# Fitting a helical minibinder to a DUF4402 surface

How do you cover exposed hydrophobic side chains while also satisfying the charges and backbone groups scattered among them? That was the problem posed by this patch of strands and loops on a DUF4402 domain-containing protein from Solirubrobacter, which a 70-residue minibinder approached with two helices.

Target sequence: MRKLIATLAALMLLAPAAAEARTYGATTLTLDPGAVAALTGLGVTPAPIAPAAATPDGALAFPITNKPFGALLSGTIRHSGGISLTAGATTVKLETFWIDPMRRQLTALVGGARVPILALDFSRTRVGLGGGTLRLGPVGGSLTAVAAGALDSAFGLAPGTIPPGLKLGDATVRYRLF

Starting binder: SDEEARENREMMRVIREMIRELERELRELERALEEGDGDSEELREMIRIVRELIEELEKDLEELERELAQ

Here is the predicted structure of the unmutated complex.
């Protein structure tokens, strides 16, 4: 018991900490309960890919990796980590999320290719600024036709099983400006 | 289209809210610099950051206004 605890502590001390990666805040994604139910009914289990992590309240947090200059609305808000989707022996990884507000789009790397994943909805979005952090949310996210089709294909589902436009959830961006 | 126009107006509202928040922060930072509250070099950098972001957002707002006028 003591040897395992000491070994784990030593590994934690030697491992590169997430703090070595520069972060400029985080975006949290709160999944829509209907979307969770639909995915669960299809046998699909989502999980965070490090350095993304579940929050205590069940959302997923993705560190922001780029400075805000040229990124807010005229560029992309870029993140590390991702989400894995697993059904049976098949896992699809969605990594390196970019939010492009002017295109109203969130993209991810899937198998090395950048794919539009979510159409973004700013109709309910509010803005706050405090402690040097800009808060932007909620931003609604609904599955694109491209992503829905890719997921159907990857999981061997009939085309149209995962509906394009499925509301996946709401994101809140907390961008550290200084 | 009507949908595109609505989406552009929604984004313009968000941009205006961002500018308003940043302008308020800018005034607070300028006041702190004038009063000597805190590290002047840090305050000047924060002021530069905020001014640059406001300028970027004003350009984005102008672009959306042009698109809406079409």
């Amino acid at each position: 018991m003591r040897k395992l605890i000491a070994t784990l502590a030593a590994l934690m001390l030697l491992a590169p900490a997430a703090a070595e990666a520069r972060t400029y805040g985080a975006t949290t994604l709160t999944l829509d309960p209907g979307a969770v139910a639909a995915l669960t009914g299809l046998g699909v289990t989502p999980a965070p890919i490090a350095p993304a992590a579940a929050t205590p309240d069940g959302a997923l947090a993705f560190p922001i990796t780029n400075k805000p200059f040229g990124a807010l609305l005229s560029g992309t808000i870029r993140h590390s980590g991702g989400i894995s989707l697993t059904a049976g022996a098949t896992t699809v990884k969605l990594e390196t999320f970019w939010i492009d507000p002017m295109r109203r789009q969130l993209t991810a790397l899937v198998g090395g290719a950048r794919v539009p994943i979510l159409a973004l909805d700013f109709s309910r979005t509010r803005v706050g600024l405090g402690g040097g952090t800009l808060r932007l949310g909620p931003v609604g996210g609904s599955l694109t036709a491209v992503a829905a089709g890719a997921l159907d294909s990857a999981f061997g589902l009939a085309p149209g099983t995962i509906p394009p436009g499925l509301k996946l959830g709401d994101a809140t961006v907390r961008y550290r400006l200084f | 289209s009507d949908e595109e126009a609505r989406e552009n107006r929604e984004m313009m509202r968000v941009i205006r809210e961002m500018i308003r928040e940043l302008e308020r922060e800018l005034r607070e930072l300028e006041r702190a610099l004038e009063e000597g509250d805190g590290d002047s070099e840090e305050l000047r950098e924060m002021i530069r950051i905020v001014r640059e972001l406001i300028e970027e957002l004003e350009k984005d707002l102008e672009e959306l206004e042009r698109e809406l006028a079409q």

Nothing was measured in a lab: the structures were computed, and every effect was called from a prediction of the interface. Each candidate carried one substitution in the working design, meaning the best binder up to that point.

## 1. D60F

The D60F variant was predicted to bind far less tightly than the working design. Asp60, on binder helix 2, had only grazed the target's Leu73 and Ser74, and with phenylalanine there the binder could not be placed reliably. The ring may have been too bulky, but there were no trustworthy new contacts to check.

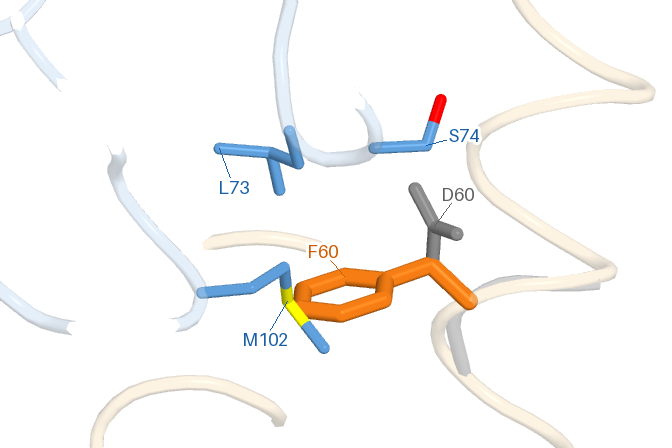
D60F laid onto the earlier pose, with the old side chain in gray, the new one in orange, and target Leu73, Ser74 and Met102 in blue. These views use one predicted model apiece and draw its polar contacts as dashes; a bond that most other predictions lack is treated as absent in the text.

## 2. M18F

Grafting M18F onto the working design loosened its predicted grip. Met18, on binder helix 1, lay against the target's Leu73, Val127, Leu134 and Leu136, and phenylalanine kept the same partners. The contacts therefore did not explain the loss, though a flexible chain may have fitted this aliphatic cluster better than a rigid ring.

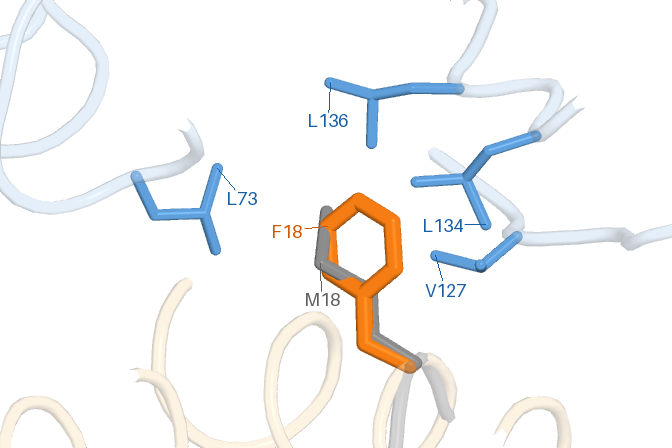
M18F with target Leu73, Val127, Leu134 and Leu136.

## 3. D60Y

D60Y was a large loss for predicted binding. Replacing the binder's small aspartate beside target Leu73 and Ser74 again left no dependable model of the complex. Tyrosine's hydroxyl offered no rescue, which suggested that aromatic bulk, or removal of the carboxylate, was the trouble.

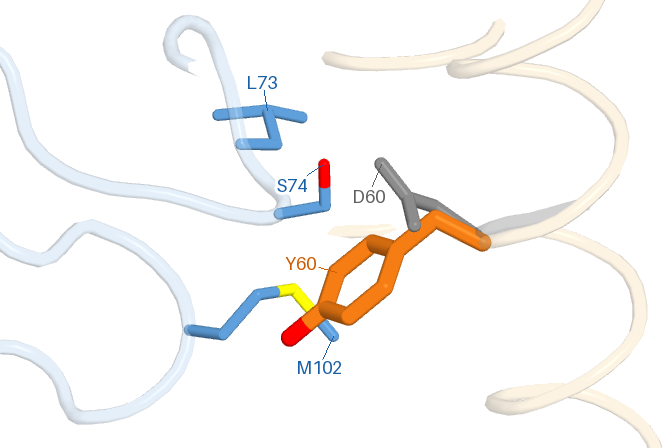
D60Y laid onto the earlier pose, beside target Leu73, Ser74 and Met102.

## 4. E10Q

Compared with the working design, E10Q produced about equivalent predicted binding and was not kept. Glu10, on binder helix 1, rested against target Ser123 and near the negatively charged target Asp121. Glutamine preserved the contact and removed the like-charge pairing, so that repulsion had apparently cost little.

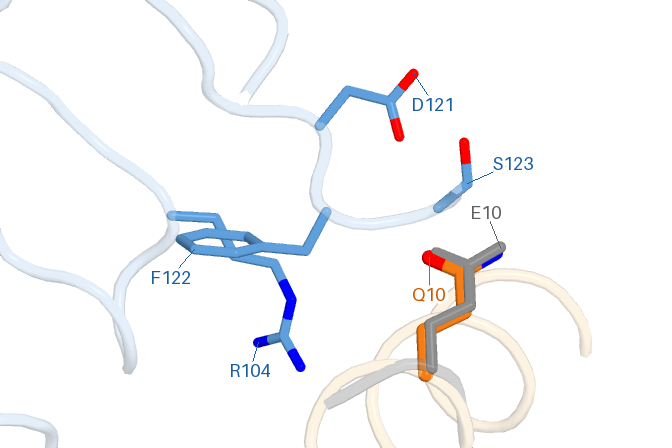
E10Q with target Arg104, Asp121, Phe122 and Ser123.

## 5. I15H

The prediction classed I15H as affinity-neutral, and Ile15 stayed on binder helix 1. Both side chains touched target Leu73. Nearby, binder Val14 gained a contact with that leucine, while binder Met18 traded target Leu136 for Leu72. The interface seemed to absorb the more polar ring through small adjustments.

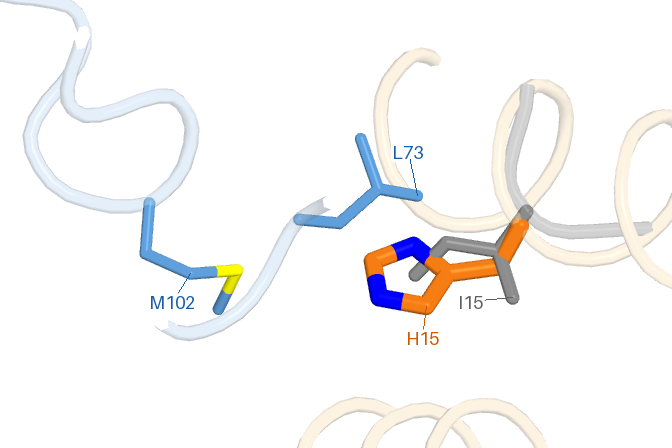
I15H beside target Leu73 and Met102.

## 6. V14F

The complex with the V14F variant was predicted to be much weaker than that of the working design. Val14, on binder helix 1, touched target Thr125, and phenylalanine also reached target Phe122, Val127 and Leu136. However, binder Arg13 lost its hydrogen bonds to the target backbone at Phe122, Ser123 and Thr125. The ring probably displaced a polar anchor worth more than the added packing.

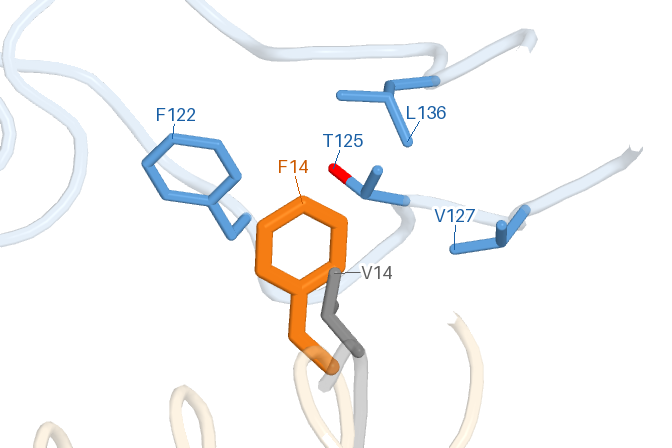
V14F with target Phe122, Thr125, Val127 and Leu136.

## 7. V50W

Putting V50W into the working design greatly loosened its modelled grip. Val50, on binder helix 2, only brushed target Phe178, whereas tryptophan lay against target Gly132, Leu177 and Phe178. Binder Glu21 and Leu22 picked up target Leu129, but binder Glu25 lost target Phe178. The indole may have wedged this end of the interface into a poorer fit.

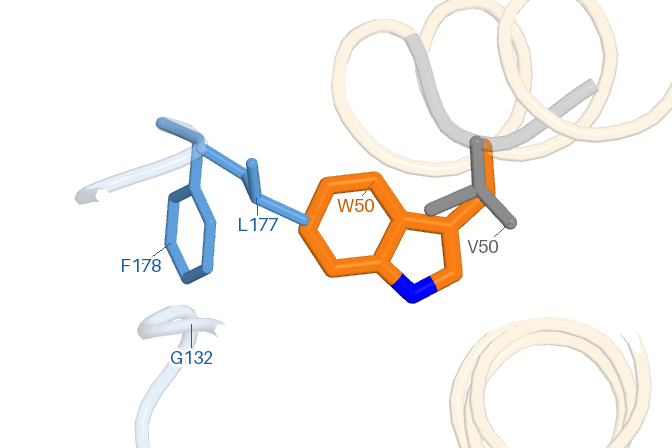
V50W with target Gly132, Leu177 and Phe178.

## 8. E52Q

E52Q was a gain for predicted binding and entered the working design. On binder helix 2, both glutamate and glutamine leaned on target Phe69, so no new contact accounted for it. A plausible reading was that a neutral amide is easier than a carboxylate to shield from water beside an aromatic ring.

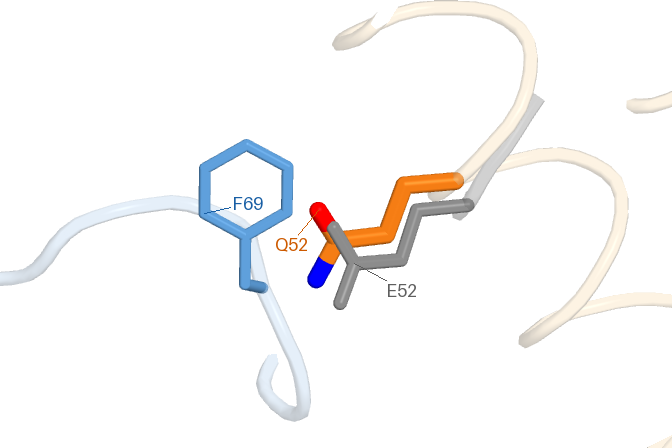
E52Q beside target Phe69.

## 9. M46K

M46K produced tighter predicted binding than the working design and was carried forward with E52Q. Methionine and lysine both met target Phe178 from binder helix 2, leaving the cause open. Lysine can lay its methylenes along a ring and offer a cation to the ring's face, and its charge may also have suited this very acidic binder.

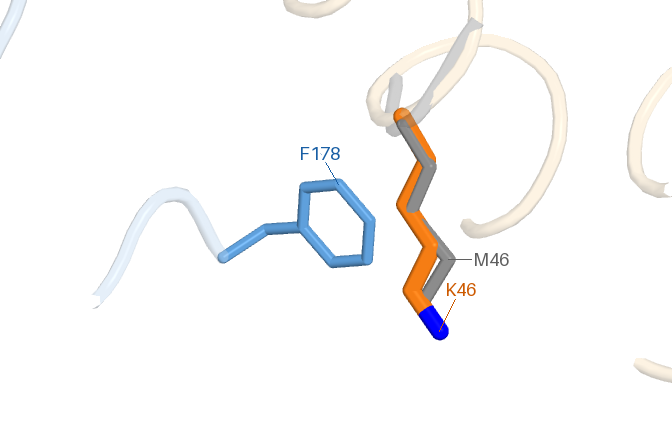
M46K beside target Phe178.

## 10. L22P

L22P was classed as affinity-reducing in the prediction. Leu22, on binder helix 1, had skimmed target Leu129 and Leu177, and proline settled against Leu129. Elsewhere, binder Met11, Glu25 and Leu53 lost target Leu73, Phe178 and Pro68, respectively. Proline cannot donate a helical backbone hydrogen bond, so a distorted helix could explain such scattered losses.

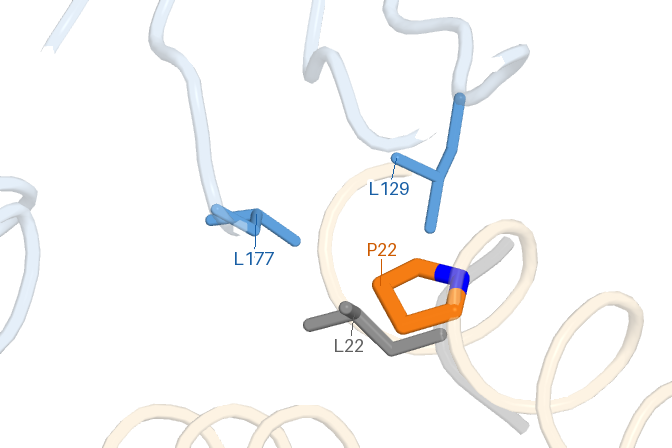
L22P with target Leu129 and Leu177.

## 11. E17D

The E17D variant was expected to bind about as tightly as the working design and was not adopted. Glu17, on binder helix 1, formed a salt bridge with target Arg126 and a hydrogen bond to the backbone of target Val127. The shorter aspartate kept only the packing against Val127. Binder Arg13 also no longer sat near target Arg126, and that relief may have offset the losses.

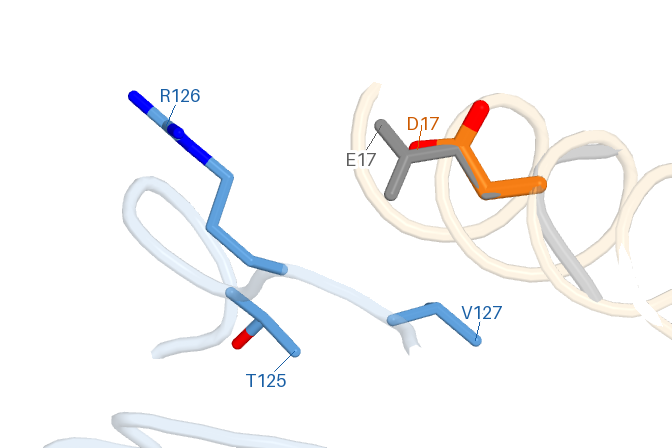
E17D with target Thr125, Arg126 and Val127.

## 12. E17Y

Grafting E17Y onto the working design weakened its computed hold. The binder's tyrosine hydrogen-bonded to target Arg126 and lay against both it and target Val127, but the salt bridge and backbone hydrogen bond were gone. Aspartate had lost those without penalty, so the ring's bulk was the likelier problem.

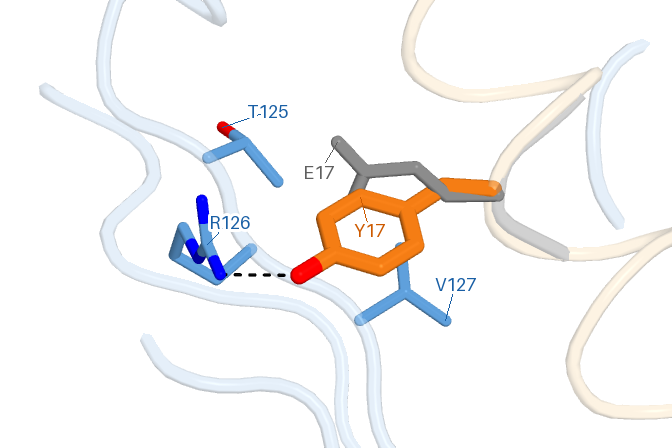
E17Y with target Thr125, Arg126 and Val127.

## 13. L64I

L64I was binding-neutral in the prediction, so Leu64 remained near the end of binder helix 2. Either isomer touched target Met102, suggesting that this hydrophobic contact was insensitive to where the side chain branched.

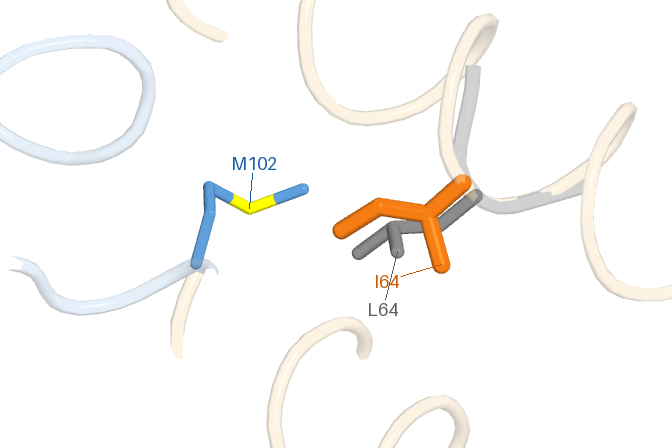
L64I beside target Met102.

## 14. E17A

E17A produced predicted binding comparable to the working design's and was not retained. Alanine still touched target Val127 but made neither of glutamate's polar interactions, while binder Val50 gained contact with target Phe178. The salt bridge apparently gave little net benefit, as is common when water competes for both charges.

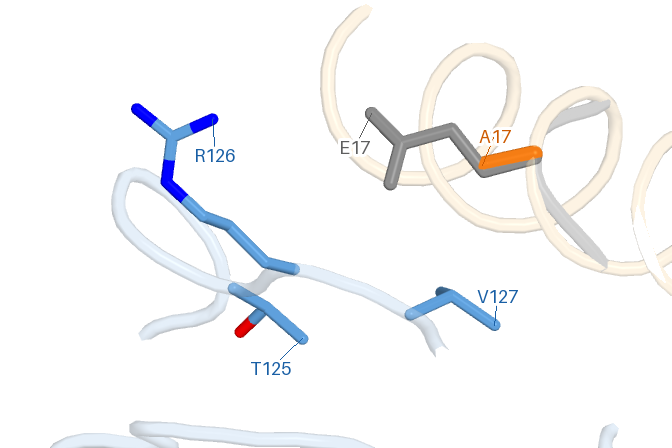
E17A with target Thr125, Arg126 and Val127.

## 15. K46F

The prediction put K46F in the affinity-reducing class. Phenylalanine met target Phe178 as the binder's lysine had, and binder Val50 also gained that contact, so lost packing was no explanation. With lysine ahead of both methionine and phenylalanine, charge or polarity seemed more useful here than hydrophobicity.

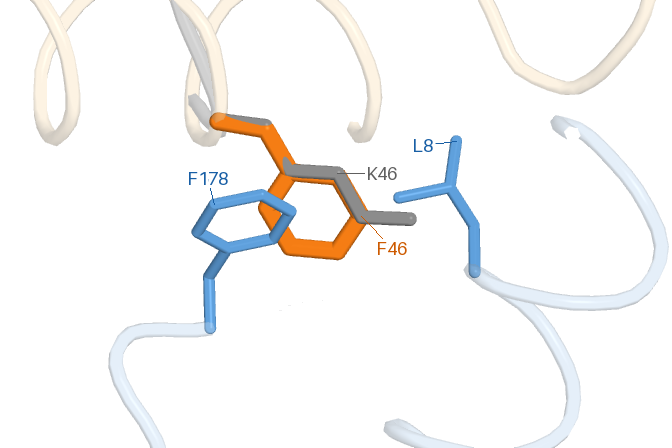
K46F with the old binder laid onto the new pose, showing target Leu8 and Phe178.

## 16. E10D

The E10D complex was predicted to be tighter than that of the working design, and the substitution was kept. Binder Asp10 stayed near target Asp121 and Ser123 and added target Phe122. Binder Asp60 gained a hydrogen bond to target Ser74, and binder Val50 reached target Phe178. Binder Met18 and Leu57 left target Leu73, with Met18 gaining target Leu72. Since the like-charge pairing persisted and glutamine had been neutral in effect, the shorter chain probably helped by letting the binder reseat.

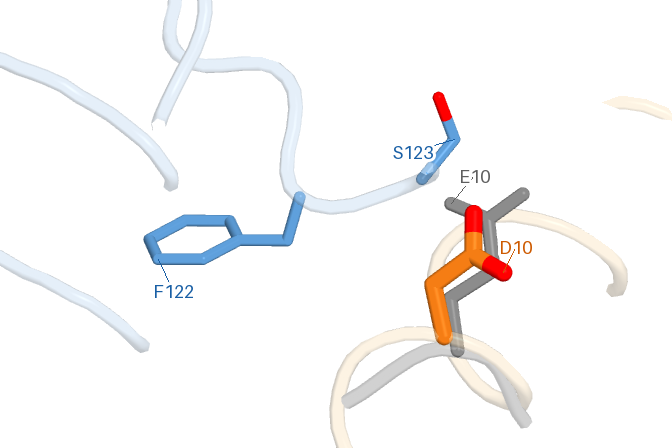
E10D with target Phe122 and Ser123.

## 17. V14I

Adding V14I to the working design left its predicted grip essentially unchanged, so valine stayed. Isoleucine kept target Thr125 and added target Phe122, while binder Glu21 gained target Leu129. Binder Asp10 was no longer close to target Asp121, but binder Asp60 lost its hydrogen bond to target Ser74. These changes may have cancelled, and unlike phenylalanine, isoleucine spared the hydrogen bonds of binder Arg13.

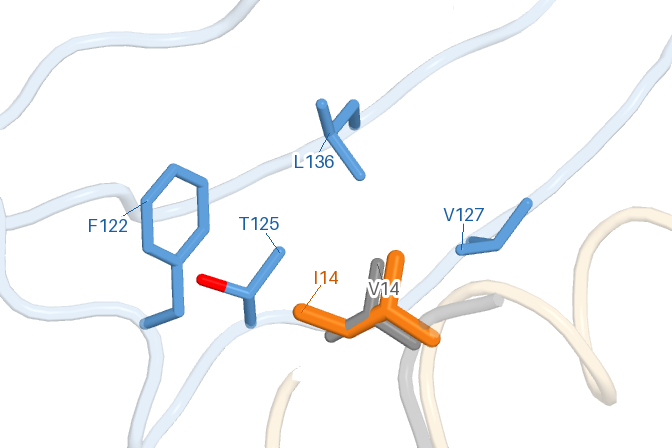
V14I with target Phe122, Thr125, Val127 and Leu136.

## The resulting design

The best design was E10D/M46K/E52Q. It was predicted to bind far better than the starting binder, with a confidently modelled interface.

Final sequence: SDEEARENRDMMRVIREMIRELERELRELERALEEGDGDSEELREKIRIVRQLIEELEKDLEELERELAQ

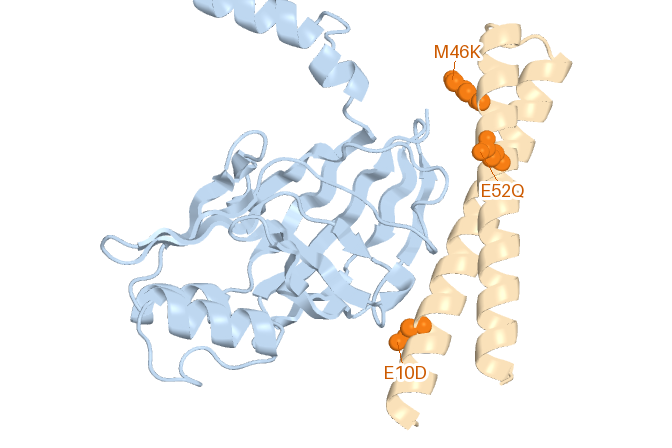
The whole final complex, with the target in pale blue, the binder in pale orange and the E10D/M46K/E52Q side chains as orange spheres.

## What this target wants from a binder

The predictions favored a largely aliphatic binding face. Binder Met11, Ile15 and Met18 covered the target around Leu72, Leu73, Phe122 and Val127, while binder Ile49, Val50 and Leu53 covered target Phe69, Leu177 and Phe178. Binder Arg13 appeared to anchor the target backbone at Phe122, Ser123 and Thr125, although it was never substituted itself.

The predicted gains came from polar side chains on the binder: a short aspartate at 10 beside target Phe122, lysine at 46 against target Phe178, and neutral glutamine at 52 against target Phe69. Aspartate was also the best residue tried at binder position 60, beside target Ser74. The binder tolerated isoleucine at 14 or 64, histidine at 15, and aspartate or alanine at 17.

The predictions argued against proline at binder position 22 and against the large aromatics tried at 14, 17, 18, 46, 50 and 60, most strongly at 14, 50 and 60. Even where a bigger ring touched more of the target, they favored the smaller side chain.